# Side-chain replacements in a minibinder against a Thermococcaceae PIN domain protein

The target was a PIN domain-containing protein from Thermococcaceae. Its site was a mostly helical surface, extending onto a strand and a loop, where nonpolar side chains lay among charged ones.

Target sequence: MKVVLDTNVVLAALIKPEGLSALLIKALDGERLINFTSEDALDELTLKIGLLAEKGKISPGWEETLAHFLRGSEIVSPSTSFNLCRDPDDNKWLEISYEAGAGYILTWDDDLLSLRNEEKAVKLGNHEVKILKPLEFYREILKSKC

Starting design, a 74-residue minibinder: MEDYVEEFREMYRRAVEIKDRLGGSMSEEELEAYGREAVEEAPRFFVKNFQEMSKSEKREILLLIEELVDIMFQ

In silico complex, binder last:
Amino acid sequence: MKVVLDTNVVLAALIKPEGLSALLIKALDGERLINFTSEDALDELTLKIGLLAEKGKISPGWEETLAHFLRGSEIVSPSTSFNLCRDPDDNKWLEISYEAGAGYILTWDDDLLSLRNEEKAVKLGNHEVKILKPLEFYREILKSKC
Amino acid sequence: MEDYVEEFREMYRRAVEIKDRLGGSMSEEELEAYGREAVEEAPRFFVKNFQEMSKSEKREILLLIEELVDIMFQ
């Protein structure tokens, strides 16, 4: 199962290691559940981790959680651009999912969530991706498939 | 500082050497704690340096981090 976690989902796992985002990241095994990312997404992530650390907001042991994320992630270099989001910086999540053929984007971002249809999906050319909050993914995808 | 891949490889070699040298004399709990400590340095290196790396260095560092985590955590 191929997923794309946005930056804020990863950051939430570093803030709250007992939370759902951290649980999902620890479930990344690179086979049954694998995350996809890009150089641009990782640049944003590293910048924001640094900012949160300066504010004292990340939890002790964040390094291990980030290690699980990196271990369970594959990098892609998107070659197709989209401009569907109000914030142009959010288009990269669509582009990563398209390049990787990922079925799910996990996010709390209203710019991304507003794109989804009644099936919680967005059509990107010949590809379709569901845009879900982390709890929606857990309840509707992981728990329902057990 | 401009050879991030070689700097990470030195860190990686030291971690593996220490684990191999000490692993036979350590309990399973001690080995896991050591592995956790070694894995923590890779995320710190990643956060500190990733934005300054070239595209090829970024890709190689991610593969090396994955390999280190696999070795240290089984």
């Amino acid at each position: 199962m191929k997923v794309v976690l946005d930056t804020n989902v990863v950051l939430a796992a570093l803030i709250k290691p007992e939370g759902l985002s951290a649980l999902l990241i620890k479930a990344l095994d690179g086979e049954r559940l694998i995350n996809f990312t890009s150089e641009d997404a990782l640049d944003e992530l590293t910048l924001k981790i640094g900012l949160l650390a300066e504010k004292g907001k990340i939890s002790p042991g964040w390094e291990e959680t980030l290690a699980h994320f990196l271990r369970g992630s594959e990098i892609v270099s998107p070659s197709t651009s989209f401009n569907l989001c109000r914030d142009p910086d959010d288009n990269k999540w669509l582009e990563i999912s398209y390049e990787a053929g990922a079925g799910y984007i996990l996010t709390w971002d209203d710019d991304l969530l507003s794109l989804r249809n009644e099936e919680k999906a967005v059509k990107l050319g010949n590809h379709e991706v569901k845009i879900l909050k982390p709890l929606e993914f857990y309840r509707e995808i992981l728990k329902s498939k057990c | 500082m401009e050879d991030y891949v070689e700097e990470f490889r030195e860190m990686y070699r030291r971690a593996v050497e220490i684990k191999d040298r000490l692993g036979g004399s350590m309990s399973e709990e001690e080995l896991e704690a050591y592995g956790r400590e070694a894995v923590e340095e890779a995320p710190r290196f990643f956060v500190k340096n990733f934005q300054e790396m070239s595209k090829s260095e970024k890709r190689e560092i991610l593969l090396l981090i994955e390999e280190l985590v696999d070795i240290m955590f089984q």

All structures and binding outcomes here were predicted by computation, and none came from an experiment.

The binder met the site with its second helix (including positions 36 to 51) and its third (including 55 to 73). A script chose the replacements, and each round was built on the running best and compared with it.

## Round 1: R44N and F50Y

With R44N and F50Y, predicted affinity was far lower. In the second helix, R44 had lain against target W62 and formed a salt bridge with target E63, while F50 had touched target L42, D43 and T46. Asparagine lacks the charge for that bridge, and tyrosine adds a hydroxyl. The variant could not be placed reliably, and either change may have contributed.

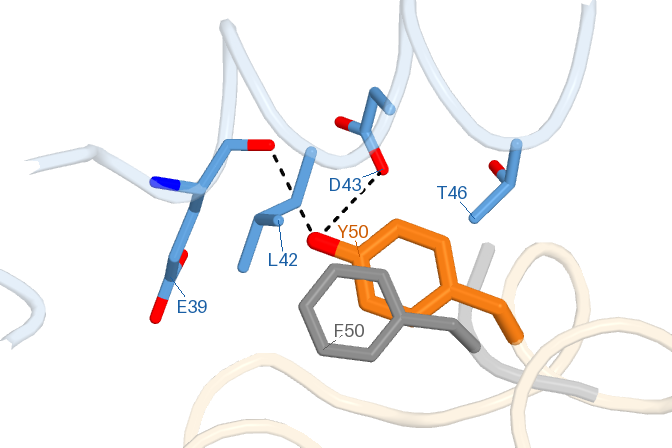
F50Y beside target E39, L42, D43 and T46, with the old side chain gray, the new one orange and target residues blue. Each close-up shows one of several predicted models, with close polar atoms joined by dashes; the text counts only contacts that most of the models share.

## Round 2: F46V and K55N

F46V with K55N was strongly disfavored by the calculation. Binder F46 had spanned target L42, T46, L66 and L70, and binder K55 had rested against target E39. No dependable binding mode emerged. Valine probably could not cover that largely nonpolar patch, although the lost lysine charge may also have mattered.

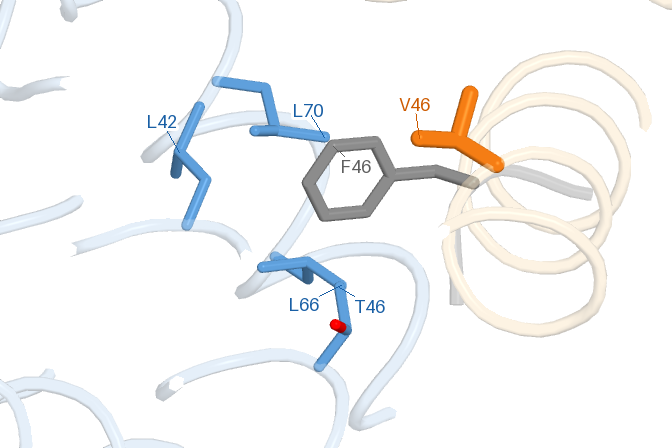
F46V, laid onto the earlier design's pose, with target L42, T46, L66 and L70.

## Round 3: L62D

L62D sent computed binding sharply down. This third-helix leucine had packed against target L42 and I75, and with aspartate the binder's position became uncertain. A short, negatively charged side chain was presumably costly to bury beside those hydrocarbon groups.

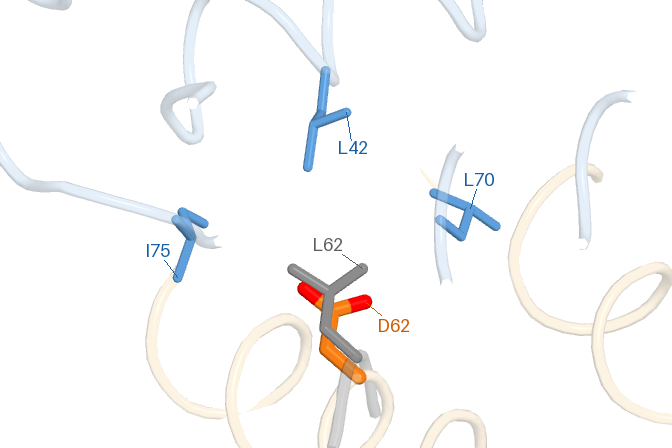
L62D, overlaid on the earlier design's pose, near target L42, L70 and I75.

## Round 4: F50Y and V69E

When F50Y was combined with V69E, the modelled interface deteriorated greatly. Binder V69 had leaned on target R71, and binder F50 on target L42, D43 and T46. Glutamate might in principle pair with the arginine, but no trustworthy complex was obtained to show such a contact.

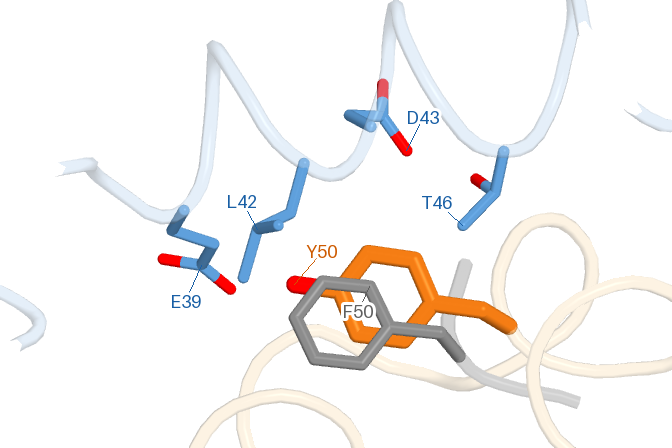
F50Y among target E39, L42, D43 and T46.

## Round 5: P43Y and F50W

Predicted affinity was lower for P43Y with F50W. Binder P43 had sat against target E63 and A67, and both it and F50 gave way to larger aromatic residues. Crowding was a plausible cause, but the docking was too uncertain to locate it.

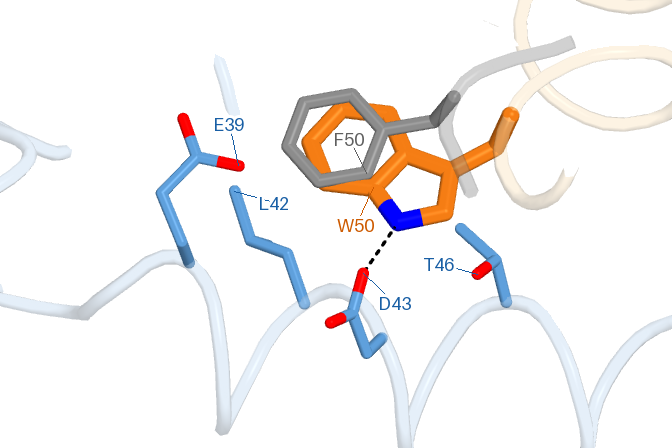
F50W with target E39, L42, D43 and T46.

## Round 6: F50Y

F50Y alone was disfavored by the calculation. A single added hydroxyl left the binder without a reliable placement, suggesting that the space by target L42, D43 and T46 suited an unsubstituted ring. The larger losses in rounds 1 and 4 hinted that R44N and V69E had each added a cost. The starting design remained the running best.

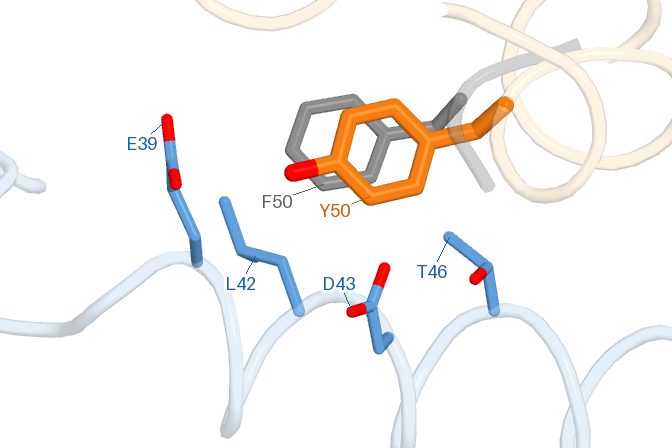
F50Y next to target E39, L42, D43 and T46.

## Round 7: P43V and Q51P

With P43V and Q51P, the modelled interface improved greatly. Binder V43 kept proline's contacts with target E63 and A67 and also reached target W62 and L66. Binder P51 gave up glutamine's hydrogen bond to target T46, packing against that residue and target L47. Elsewhere, binder K55 gained a hydrogen bond to target S77, and binder F73 met target E64.

Valine plausibly filled the nonpolar patch better and restored a backbone NH to the helix, but this round could not apportion the gain. Both replacements were carried forward.

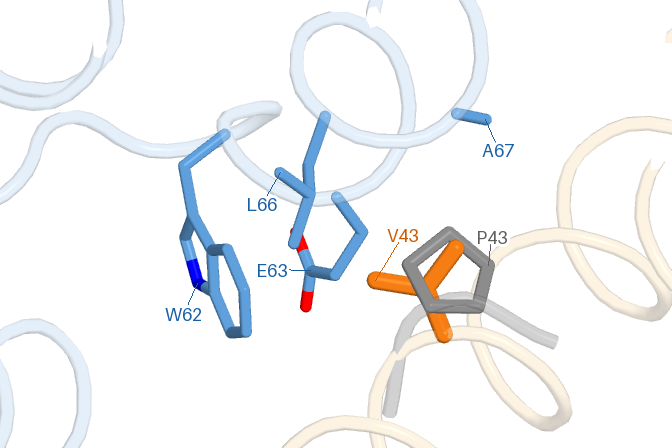
P43V with target W62, E63, L66 and A67.

## Round 8: L62K

Computed binding went up with L62K. Leucine had touched target L42 and I75. Lysine lay along target L70 and I75 and hydrogen-bonded to the backbone of target L70 and S73. Binder R59 also gained a backbone hydrogen bond to target I75, though some packing was lost, including binder F46 against target L66.

Lysine's hydrocarbon stem probably served as leucine had, while its amine reached backbone carbonyls. Aspartate could have supplied neither feature. L62K joined the running best.

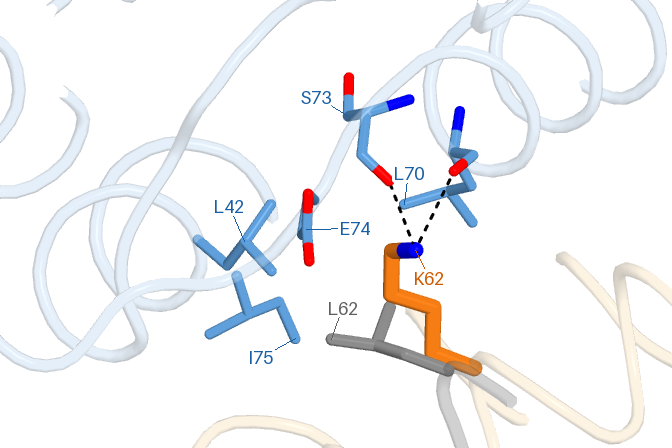
L62K alongside target L42, L70, S73, E74 and I75.

## Round 9: F50L and R59E

The pairing of F50L and R59E gave a much lower predicted affinity. Binder R59 had formed a salt bridge with target E39 and hydrogen bonds to target S77 and the I75 backbone. Glutamate may have been repelled by that same E39, while leucine removed the ring from target L42, D43 and T46. No convincing arrangement was found to distinguish these effects.

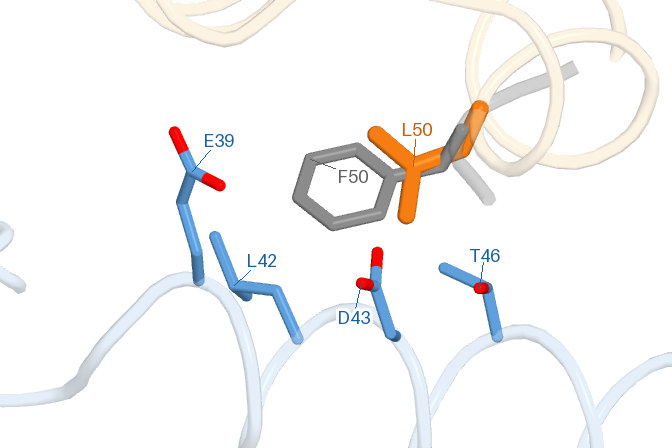
F50L near target E39, L42, D43 and T46.

## Round 10: V47S and D70Y

The calculation heavily disfavored V47S with D70Y. Binder V47 had nestled against target T46, I49 and W62, and binder D70 had formed a salt bridge with target R71. Serine offers less nonpolar surface and tyrosine has no charge, so either could explain why the complex became poorly defined.

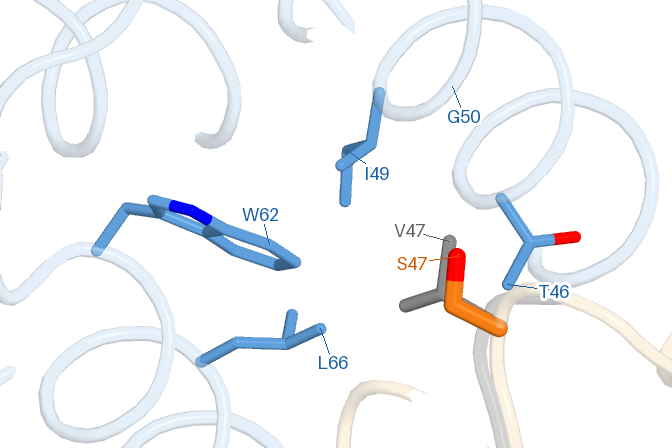
V47S, placed on the earlier design's pose, with target T46, I49, G50, W62 and L66.

## Round 11: V43P

Reverting with V43P made the modelled interface deteriorate markedly. Proline held only target E63, losing valine's contacts with target W62, L66 and A67. Binder R59 also lost its backbone hydrogen bond, and new packing by binder P51 and F73 did not compensate. This isolated valine's value in the running best, while leaving Q51P's share of round 7 unknown.

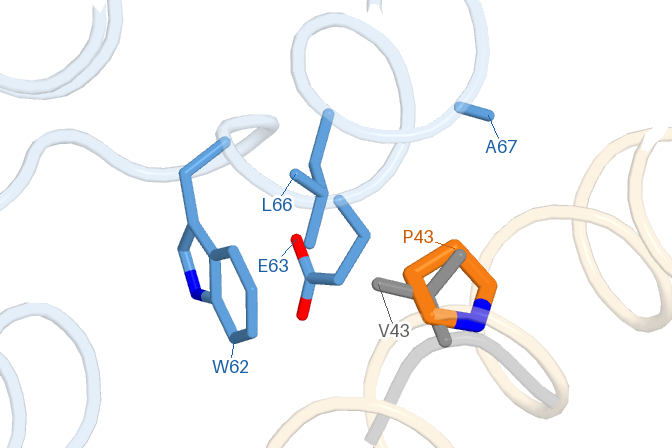
V43P beside target W62, E63, L66 and A67.

## Round 12: V47L

After V47L, computed binding went down steeply. Valine had fitted against target T46, I49 and W62, whereas the leucine variant had no well-determined position on the target. Both residues are hydrophobic, so size or branching was the likely issue. Together with the serine variant, this suggested a need for a compact nonpolar side chain.

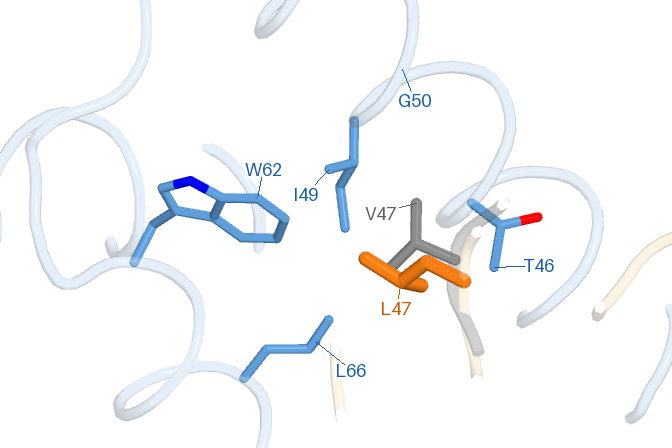
V47L among target T46, I49, G50, W62 and L66.

## Round 13: E40R and K62R

E40R and K62R together lowered predicted affinity. Binder R40 exchanged an approach between like charges at target E63 for a salt bridge with target E64. Binder R62 bridged to target E39 and packed against target L42, L70 and I75, but lacked lysine's backbone hydrogen bonds. Binder K55 and K58 lost packing with target E39, and binder V43 with target A67. The new salt bridges apparently did not repay these losses, though neither replacement was tested alone.

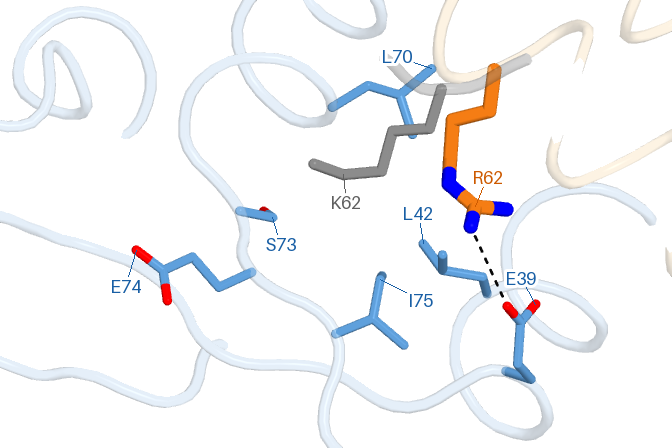
K62R with target E39, L42, L70, S73, E74 and I75.

## Round 14: E40G and E66D

The calculation favored E40G with E66D. Glycine removed the binder carboxylate near target E63 and made little contact there. Binder D66 rested against target R71, as glutamate had. Binder P51, D70 and F73 gained packing with target T46, R71 and E64, respectively.

Relief of repulsion was a possible explanation, but E40R had also removed that charge in a disfavored pair, so the credit stayed unresolved. Both replacements entered the running best.

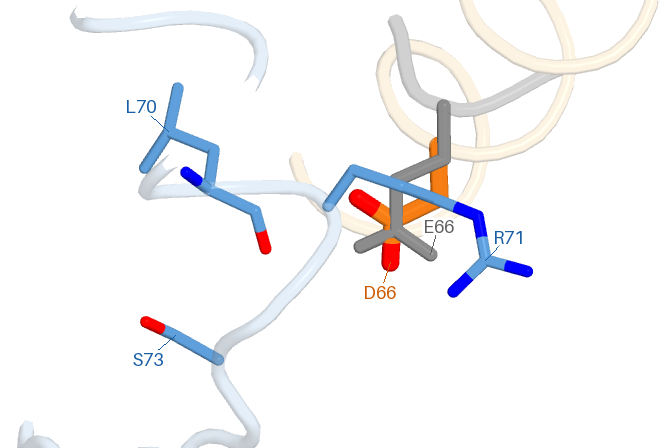
E66D near target L70, R71 and S73.

## Round 15: K62L and F73L

Computed binding went far down with K62L and F73L. Binder L62 still touched target L70 and I75 but could not make lysine's backbone hydrogen bonds, and binder L73 kept the contact with target E64. Binder F46 and P51 lost packing with target T46, and P51 with target L47, while binder D66 gained a salt bridge to target R71. The direction agreed with round 8, although F73L may have deepened the loss.

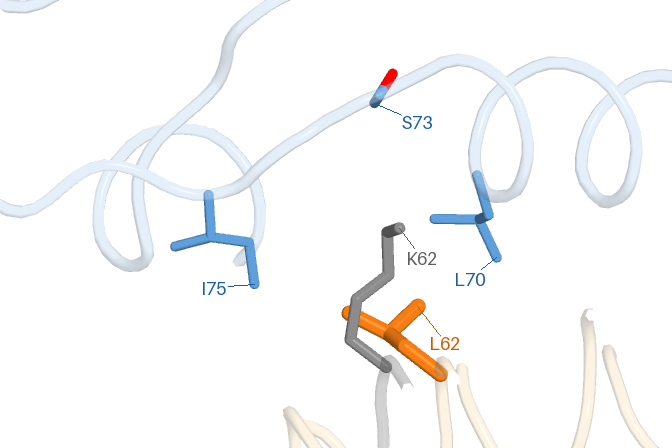
K62L against target L70, S73 and I75.

## Round 16: K58E and I65V

Under K58E and I65V, the modelled interface deteriorated severely. Binder K58 had touched target E39 and formed a salt bridge with target D43, and binder I65 had packed against target L70. The binder now adopted a different pose, with E58 near target E64 and paired with target R71, and V65 against target W62. Reversing a charge beside two acidic residues plausibly drove the move, but I65V could have contributed.

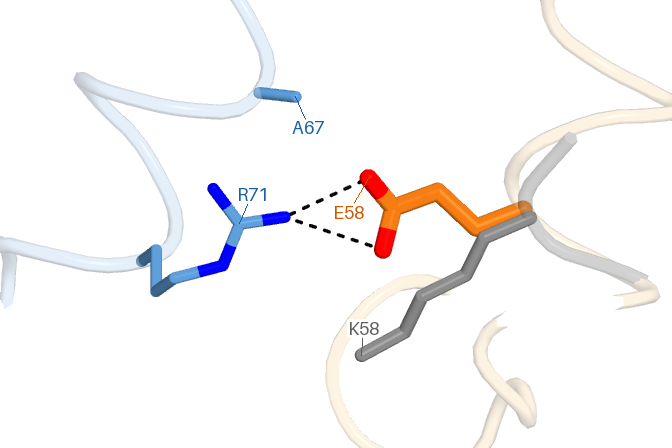
K58E, with the old binder laid onto the new pose, near target A67 and R71.

## Round 17: R59L and I61V

R59L with I61V left predicted affinity about the same. Binder L59 kept the packing against target I75 but lost the salt bridge to target E39 and the hydrogen bond to target S77. Binder position 61 had no consistent target contact in either form. Arginine's polar contacts therefore seemed dispensable in this pair, which was not carried forward.

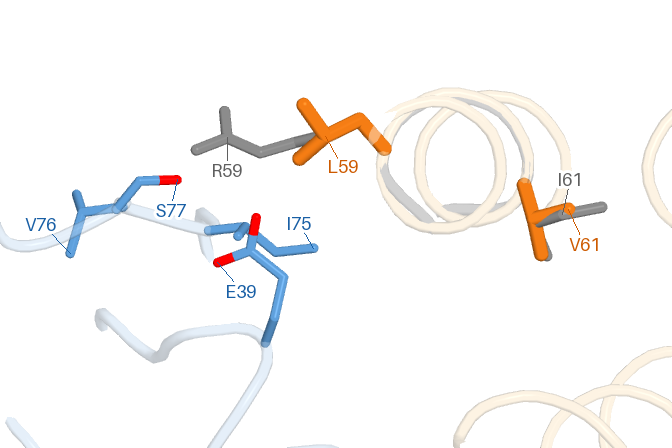
R59L and I61V with target E39, I75, V76 and S77.

## Round 18: K55R

Computed binding was essentially unchanged by K55R. Arginine stayed against target E39 without lysine's hydrogen bond to target S77, while binder R36 traded packing on target E64 for a salt bridge. Either basic residue appeared acceptable at position 55, and the running best kept lysine.

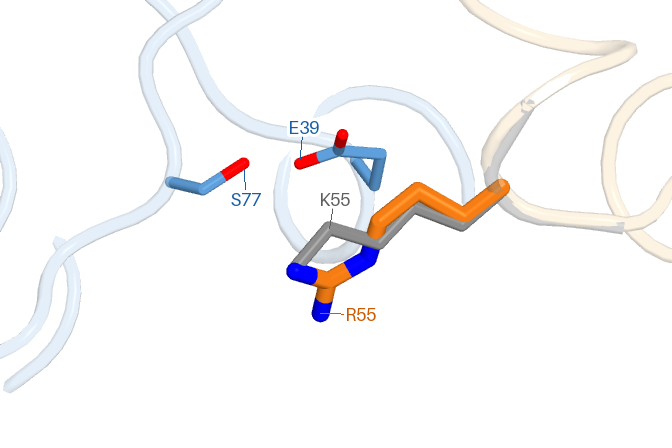
K55R beside target E39 and S77.

## Round 19: I18R and I65L

Predicted affinity was higher with I18R and I65L. Binder position 18, in the first helix, made no lasting target contact before or after, and binder L65 only grazed target L70, where isoleucine had packed. These contacts did not explain the gain. Both replacements were kept.

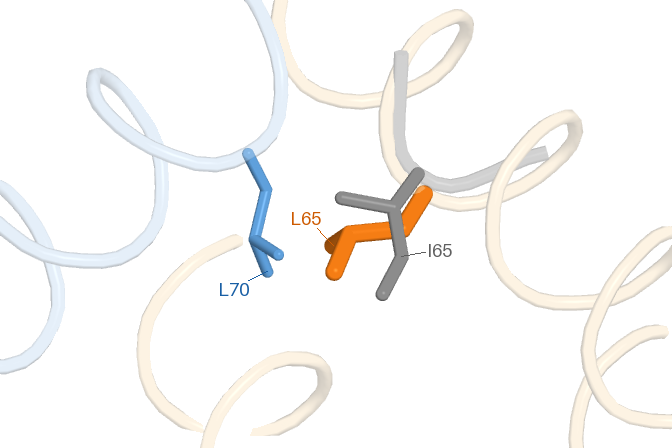
I65L near target L70.

## What the predictions favored at this site

The best design overall came from round 19. It carried I18R, E40G, P43V, Q51P, L62K, I65L and E66D, had a confidently modelled interface, and showed far higher predicted affinity than the start.

Final design: MEDYVEEFREMYRRAVERKDRLGGSMSEEELEAYGREAVGEAVRFFVKNFPEMSKSEKREIKLLLDELVDIMFQ

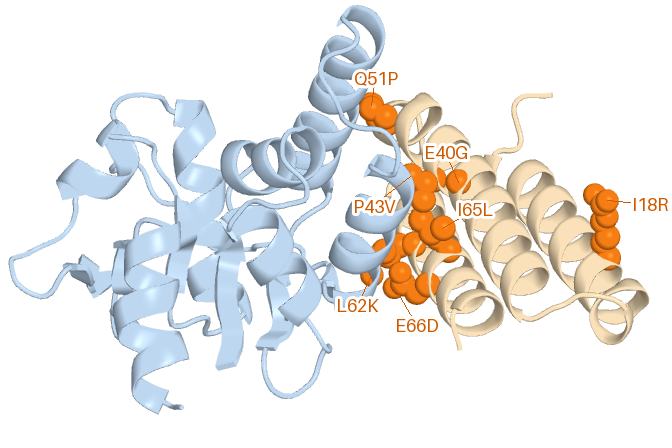
The whole final complex, with the target pale blue, the binder pale orange and side chains differing from the start as orange spheres.

The predictions favored a closely fitted nonpolar core on the binder's second helix: valine at 43 against target W62, L66 and A67, valine at 47 against target T46, I49 and W62, and phenylalanine at 50 against target L42, D43 and T46. Each had support from a single replacement. Phenylalanine at 46, against target T46 and L70, was probed only in a pair.

On the third helix, they favored lysine at 62, apparently for combining nonpolar packing with hydrogen bonds to the backbone of target L70 and S73. Paired replacements more tentatively supported basic residues at binder 44 and 58, facing target E63 and D43, and aspartate at binder 70, facing target R71. Binder 55 accepted arginine, and 59 accepted leucine alongside I61V.

The clearest choices to avoid were proline at binder 43, leucine at 47, tyrosine at 50 and aspartate at 62. Glutamate at 58 or 59, near the target's acidic residues, was also suspect. New salt bridges appeared in several disfavored designs, and the predictions more consistently favored preserving the core's fit and lysine's backbone hydrogen bonds.